A methionine exposed on a loop, beside strands bearing a cluster of phenylalanines, was the most distinctive residue of the binding site. The target was a DNA-directed RNA polymerase subunit from flowering plants (Mesangiospermae), and the binder was a helical miniprotein of 78 residues.

Target sequence: MFFHIVLERNMQLHPRHFGPHLRDKLVSKLIKDVEGTCSGRHGFVVAITGVEEIGKGLIREGTGYVTFPVKYQCVVFRPFKGEILEAVVTMVNKMGFFAEAGPVQIFVSNHVKIQKESEVRLKVIGTRVDATEIFCIGTIKDDFLGVISDPGAAV

Starting binder sequence: SLEESMREIIRIVAKKEGFSPKITKFMLAPLQIIFDNEEEEDVDILASMLLAYADYISPEKAEELREGIRRRKERIRQ

The predicted pose of the binder on its target:
């Protein structure tokens, strides 16, 4: 599911970037550093939608770099138990199959024959979100779940 | 432990089949979810995984692990 949340990040900036465009440079660096990454337990940051607050810069002793606490609004994606996802099969083995739905890696325990590159509809039954990955366990054990299309099943 | 034994099966399979470290990581990842969540549905997945790869281990070890899975399922039901 997609969520609109507020997150906070300490942003460092070299004093050479100070001036009338300071805010623009902080925002550009924030987008570059954060969009398309996982934010711990919050999920995958799809897009930054705004900057709520730029706090006072604190000078870092010994380097002269300044740290700004920045509060920003973003859309994150995090899978939930019971969520229906459409995914593409990436690997099949004797345990079942692995699939991808955007940033999400999914394992389905399954002995029904499934083709690599097939599109499947599955239900999320377990999730794990870490610093770099979103991993799920899914199921196709319902009448409305399973293969949507096969790459070689045009006939 | 049951968790470590299940991970060892995955490593044995990966070695015998010549799976890359990336594929081995993907095969191990479900176990983290299963052992963190302590849900009955997840324990049934352990039984399916063991069934898929029981031939890579001795019948005695396979039966030991089946009993371990059964005990875990009973514990979670309570």
């Amino acid at each position: 599911m997609f969520f609109h949340i507020v997150l906070e990040r300490n942003m460092q900036l070299h004093p050479r970037h100070f001036g009338p465009h300071l805010r623009d440079k902080l925002v550009s660096k924030l987008i570059k550093d954060v969009e398309g990454t996982c934010s711990g337990r919050h999920g995958f940051v799809v897009a930054i939608t705004g900057v709520e607050e730029i706090g006072k810069g604190l000078i870092r002793e010994g380097t002269g770099y300044v740290t700004f606490p920045v509060k920003y609004q973003c859309v994150v994606f995090r899978p939930f138990k019971g969520e229906i996802l459409e995914a593409v099969v990436t690997m099949v083995n004797k345990m079942g199959f692995f699939a991808e739905a955007g940033p999400v890696q999914i394992f389905v325990s399954n002995h029904v024959k499934i083709q690599k590159e097939s599109e499947v509809r599955l239900k999320v039954i377990g999730t794990r979100v870490d610093a770099t990955e979103i991993f799920c366990i899914g199921t196709i054990k319902d009448d409305f779940l399973g293969v949507i299309s096969d790459p070689g099943a045009a006939v | 432990s049951l968790e470590e034994s299940m991970r060892e099966i995955i490593r044995i399979v990966a070695k015998k089949e010549g799976f890359s470290p990336k594929i081995t990581k993907f095969m191990l990842a479900p176990l983290q979810i299963i052992f963190d969540n302590e849900e009955e549905e997840d324990v049934d997945i352990l039984a399916s995984m063991l069934l898929a790869y029981a031939d890579y281990i001795s019948p005695e070890k396979a039966e030991e692990l089946r009993e371990g899975i059964r005990r875990r399922k009973e514990r979670i039901r309570q």

All structures and outcomes reported here came from computation, not from measurement. Each variant carried one substitution in the binder and was compared with the running best, initially the starting design.

## Alanine 52 to serine

The predicted affinity of the alanine 52 to serine variant decreased. Ala52, in the binder's third helix, had rested against the target's Lys94, whereas the variant could not be placed reliably. The hydroxyl may have been costly to bury without a hydrogen-bond partner.

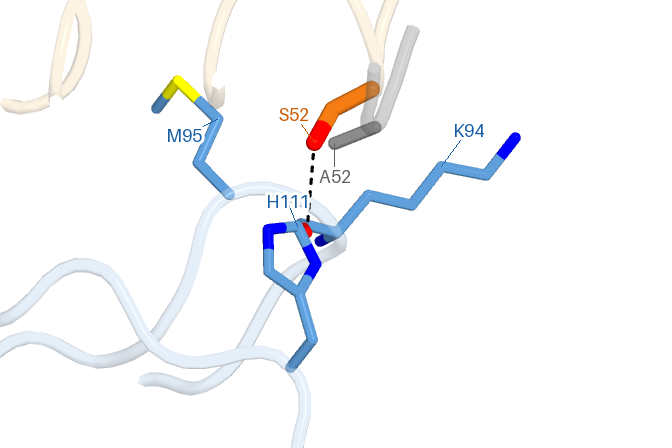
Alanine 52 (gray) to serine (orange), with target residues Lys94, Met95 and His111 in blue. Here and below, any dashes link polar atoms that lie close in one sampled model; only those that persist from model to model count as bonds in the text.

## Tyrosine 53 to glutamine

Benchmarked against the running best, the tyrosine 53 to glutamine variant ranked lower for predicted binding. The third-helix ring had covered the target's Lys94 and Met95, and without it the binding mode became uncertain. Glutamine probably offered too little nonpolar surface for this loop.

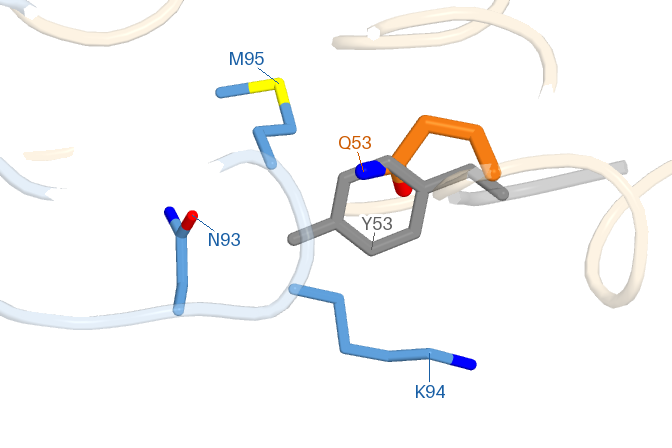
Tyrosine 53 to glutamine, with the target's Asn93, Lys94 and Met95.

## Isoleucine 33 to asparagine

Modelled engagement of the target by the isoleucine 33 to asparagine variant waned. From the second helix, Ile33 had spanned the target strands from Gly126 to Arg128 and from Phe135 to Ile137. No dependable complex emerged with asparagine, whose polar amide presumably suited this largely nonpolar surface poorly.

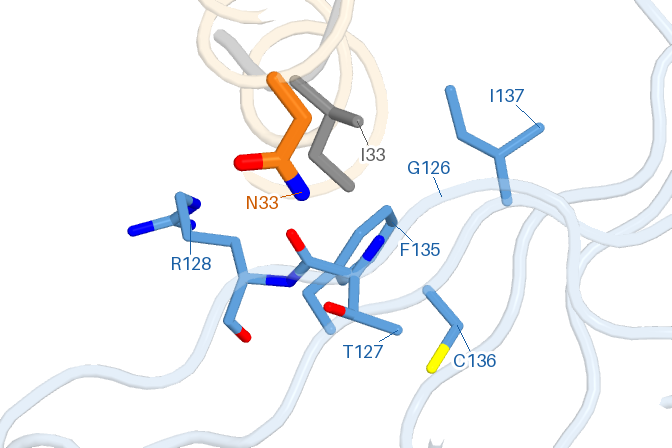
Isoleucine 33 to asparagine, overlaid on the earlier pose, with the target's Gly126, Arg128, Phe135 and Ile137.

## Isoleucine 33 to tyrosine

Isoleucine 33 to tyrosine was flagged for a possible loss of predicted affinity. Isoleucine's fit against the target's Gly126, Phe135 and their neighbours again gave way to an uncertain placement. Together with the asparagine result, this suggested a need for a side chain both nonpolar and compact.

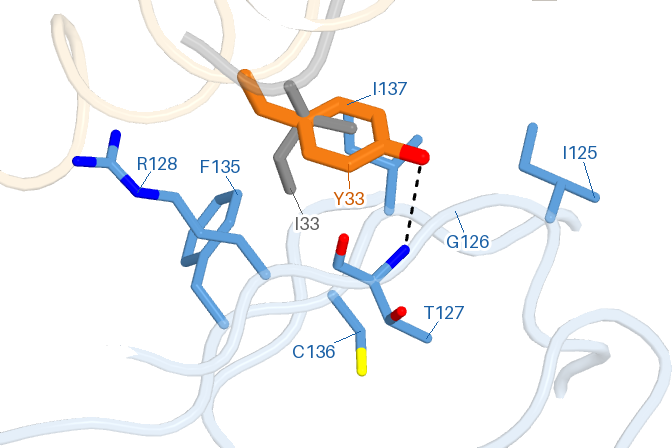
Isoleucine 33 to tyrosine, with target residues Ile125 to Arg128 and Phe135 to Ile137.

## Tyrosine 56 to glutamine

The next substitution was tyrosine 56 to glutamine. It hurt predicted binding. Tyr56, in the third helix, had only grazed the target's Lys94, yet the variant had no well-defined position on the target. So slight a contact did not explain the loss.

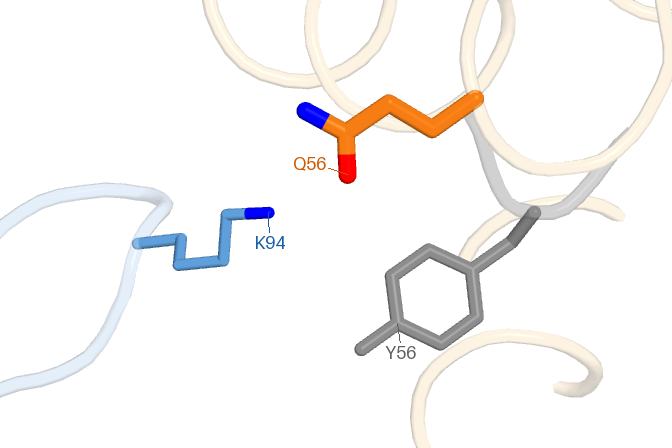
Tyrosine 56 to glutamine, overlaid on the earlier pose, with the target's Lys94.

## Tyrosine 56 to phenylalanine

Computed affinity decreased with tyrosine 56 to phenylalanine. Although the ring that had brushed the target's Lys94 was retained, the complex could not be modelled with confidence. Both replacements lacked the phenolic hydroxyl, which may have mattered in a way the contacts did not reveal.

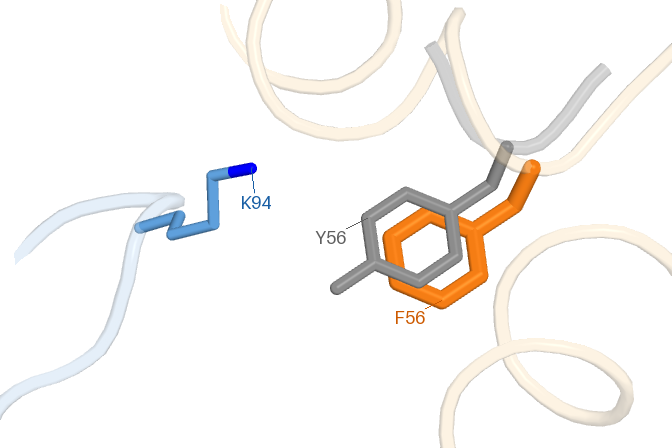
Tyrosine 56 to phenylalanine, with the target's Lys94.

## Alanine 52 to tryptophan

Against the running best, the alanine 52 to tryptophan variant ranked lower for predicted binding. Alanine had fitted against the target's Lys94, while tryptophan yielded no trustworthy arrangement, perhaps because its rigid indole crowded the loop. The starting design remained the running best.

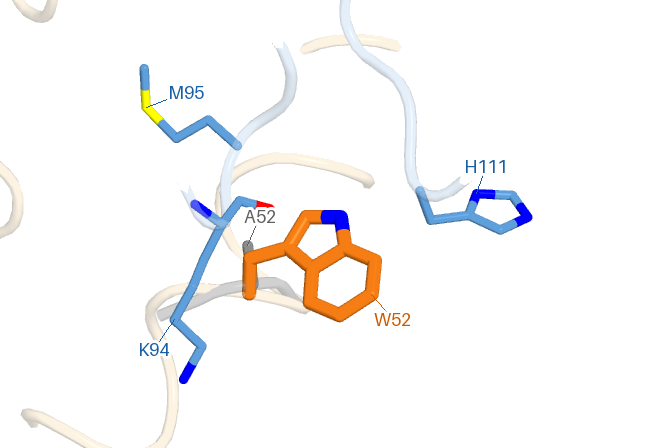
Alanine 52 to tryptophan, overlaid on the earlier pose, with the target's Lys94, Met95 and His111.

## Phenylalanine 26 to arginine

Predicted engagement by the phenylalanine 26 to arginine variant intensified, and the substitution was carried forward. Both side chains lay against the target's Phe98 from the second helix, so the contacts alone did not explain the gain. Arginine can stack its charged guanidinium group on an aromatic ring, which may have suited a patch bordered by polar residues.

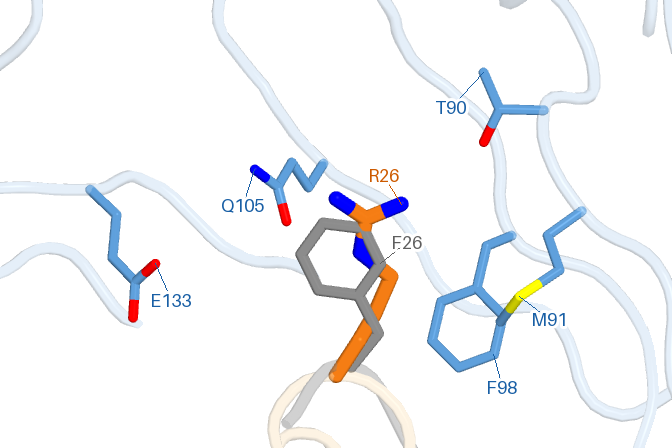
Phenylalanine 26 to arginine, with the target's Thr90, Met91, Phe98, Gln105 and Glu133.

## Isoleucine 9 to phenylalanine

Isoleucine 9 to phenylalanine registered a predicted affinity gain and entered the running best. Ile9, in the first helix, had made no persistent contact with the target, and Phe9 only brushed its Met95. However, the binder's Ile10 now met Met95, and its Met27 reached the target's Phe98. The larger ring may have acted indirectly, by adjusting how the helices sat together.

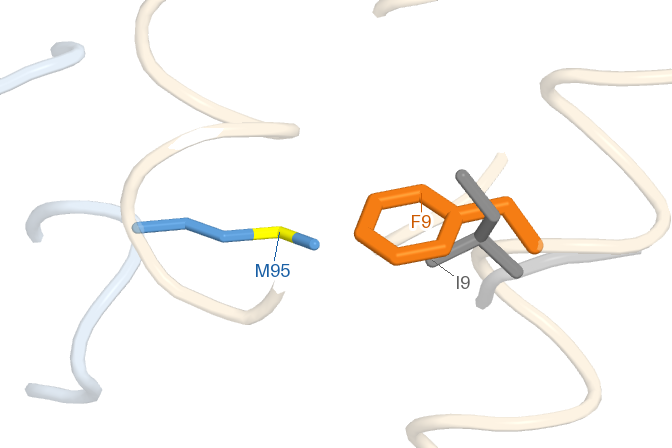
Isoleucine 9 to phenylalanine, with the target's Met95.

## Aspartate 42 to phenylalanine

Aspartate 42 to phenylalanine came next. It helped predicted binding and was retained. Asp42, in the third helix, had scarcely reached the target's Ile125, whereas Phe42 settled against both Ile125 and Ile137. An aromatic ring probably complemented these aliphatic side chains better than a carboxylate. The binder's Arg26 also gained a hydrogen bond to the target's Thr90.

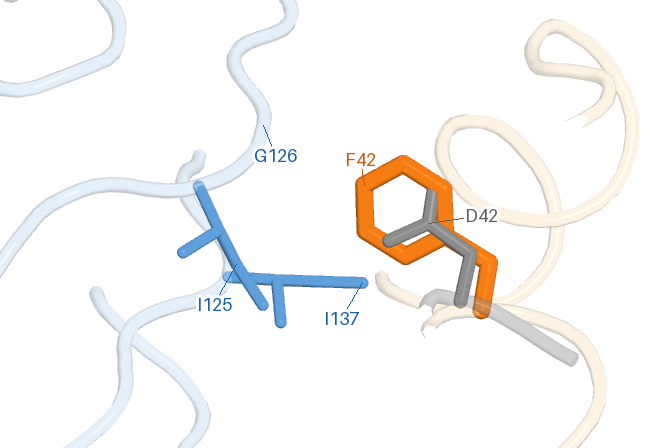
Aspartate 42 to phenylalanine, with the target's Ile125, Gly126 and Ile137.

## Phenylalanine 19 to tyrosine

The expected affinity of the phenylalanine 19 to tyrosine variant was roughly maintained. Unlike Phe19, the tyrosine in this binder loop leaned on the target's Met91, but the binder's Arg26 lost its hydrogen bond to Thr90. The changes may have offset each other, and the substitution was not kept.

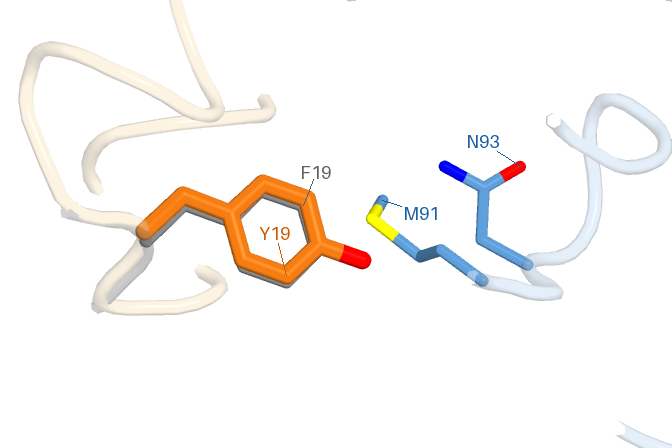
Phenylalanine 19 to tyrosine, with the target's Met91 and Asn93.

## Leucine 51 to glutamate

The leucine 51 to glutamate variant ranked about equally with the running best for predicted binding and was set aside. Neither side chain at this third-helix position consistently touched the target. The binder's Ser48 gained hydrogen bonds to the target's Ser109 and His111, possibly of little net value because they replaced bonds to water.

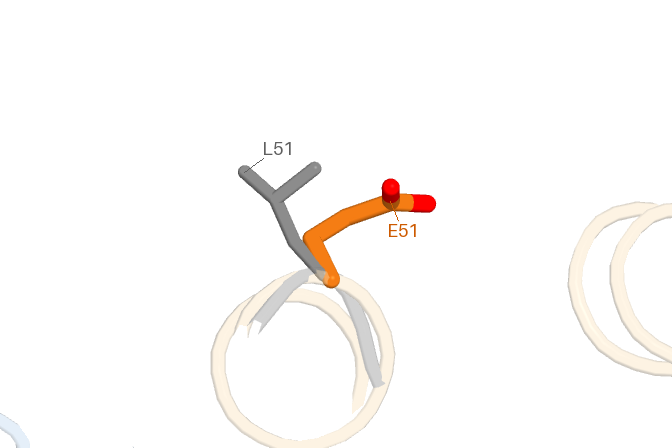
Leucine 51 to glutamate, with no target residue near enough to be drawn.

## Isoleucine 23 to leucine

Modelled engagement by the isoleucine 23 to leucine variant persisted essentially unchanged. Either isomer covered the target's Met91 from the second helix, suggesting that the exact branching mattered little. Ile23 was retained.

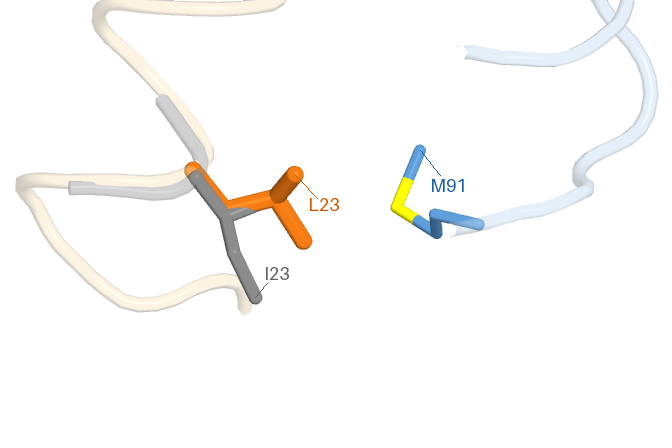
Isoleucine 23 to leucine, with the target's Met91.

## Proline 30 to arginine

Proline 30 to arginine was flagged for a large loss of predicted affinity. Pro30, in the second helix, had nestled against the target's Phe107 and Ile137. Arg30 kept these contacts and added Phe98, while the binder's Arg26 left Phe98 for the target's Phe135 and lost its hydrogen bond to Thr90. The new arginine apparently displaced its neighbour and brought charge into a hydrophobic patch. Proline stayed.

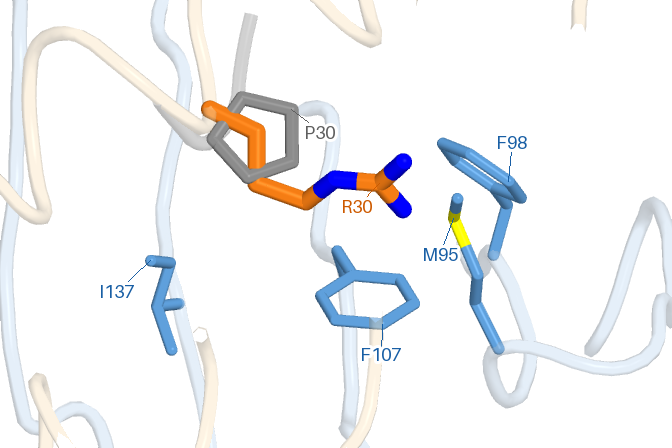
Proline 30 to arginine, with the target's Met95, Phe98, Phe107 and Ile137.

## Isoleucine 33 to valine

Another variant changed isoleucine 33 to valine. This made little difference to predicted binding, and isoleucine was kept. Valine still met the target's Gly126, Phe135 and Ile137, but no longer Thr127, Arg128 or Cys136. Given the losses with asparagine and tyrosine, compact hydrophobic character seemed more important than the full breadth of contact.

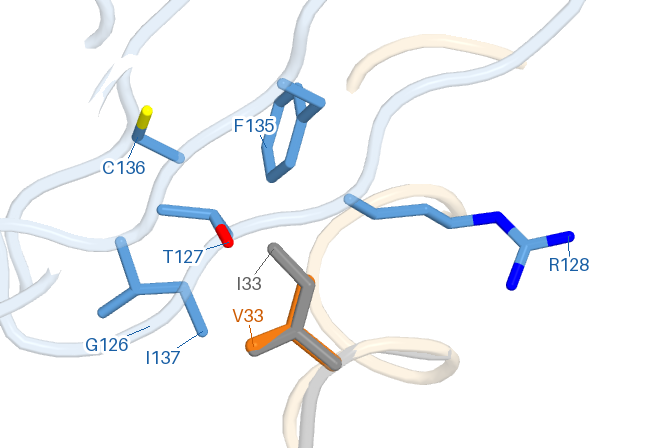
Isoleucine 33 to valine, with target residues Gly126 to Arg128 and Phe135 to Ile137.

## Glutamate 39 to histidine

Predicted affinity was approximately maintained with glutamate 39 to histidine, leaving the running best unchanged. Glu39, in a binder loop, had formed a salt bridge with the target's Lys81, which histidine merely skimmed. The ion pair probably contributed little, as is common where water screens the charges.

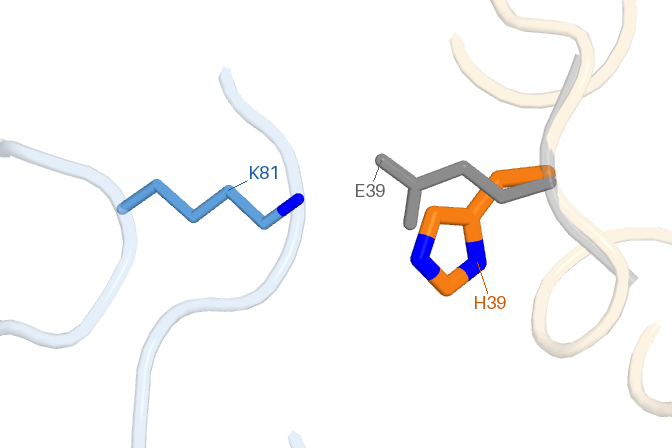
Glutamate 39 to histidine, with the target's Lys81.

## Alanine 52 to glutamine

Compared with the running best, the alanine 52 to glutamine variant ranked about equally for predicted binding and was not adopted. Ala52 by now contacted the target's Lys94 and Met95, whereas Gln52 lay against Lys94 and His111. The binder's Ser48 gained a hydrogen bond to His111, but its Ile10 left Met95 and its Arg26 lost a salt bridge to the target's Glu100. Flexible glutamine may have found room that tryptophan could not, while carrying its polar group farther out than serine. Those variants were built on the starting design, however, so the comparison was indirect.

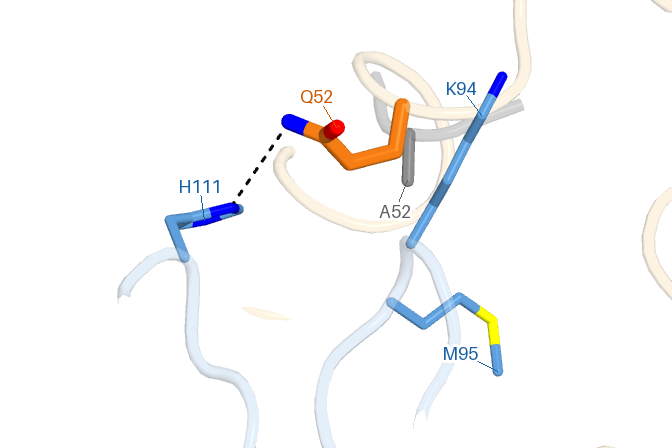
Alanine 52 to glutamine, with the target's Lys94, Met95 and His111.

## The overall best design

The best design combined phenylalanine 26 to arginine, isoleucine 9 to phenylalanine and aspartate 42 to phenylalanine. It ranked far above the starting design for predicted binding, and its interface was modelled with confidence.

Final binder sequence: SLEESMREFIRIVAKKEGFSPKITKRMLAPLQIIFDNEEEEFVDILASMLLAYADYISPEKAEELREGIRRRKERIRQ

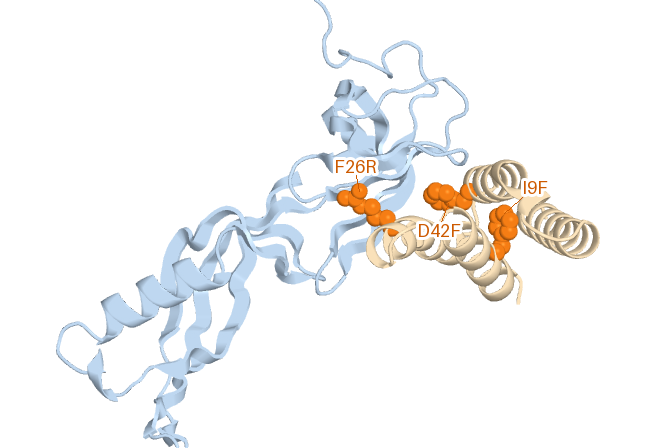
The final complex, with the target in pale blue, the binder in pale orange and the side chains that differ from the start as orange spheres.

The predictions favored compact nonpolar side chains against the target's strands: proline at binder position 30, over Phe107 and Ile137, and isoleucine or valine at 33, over Gly126, Phe135 and Ile137. Phenylalanine at 42 extended this cover to Ile125. Arginine was preferred at 26, where it lay on the target's Phe98, hydrogen-bonded to Thr90 and Gln105, and paired with Glu100. Around the target's Lys94 and Met95, the models favored tyrosines at 53 and 56, phenylalanine at 9 and alanine at 52, with glutamine tolerated there in the best design.

Binder positions 19, 23, 39 and 51 each accepted the replacement tried, without predicted benefit. The predictions argued against asparagine or tyrosine at 33, serine or tryptophan at 52, glutamine at 53 or 56, phenylalanine at 56 and, most strongly, arginine at 30.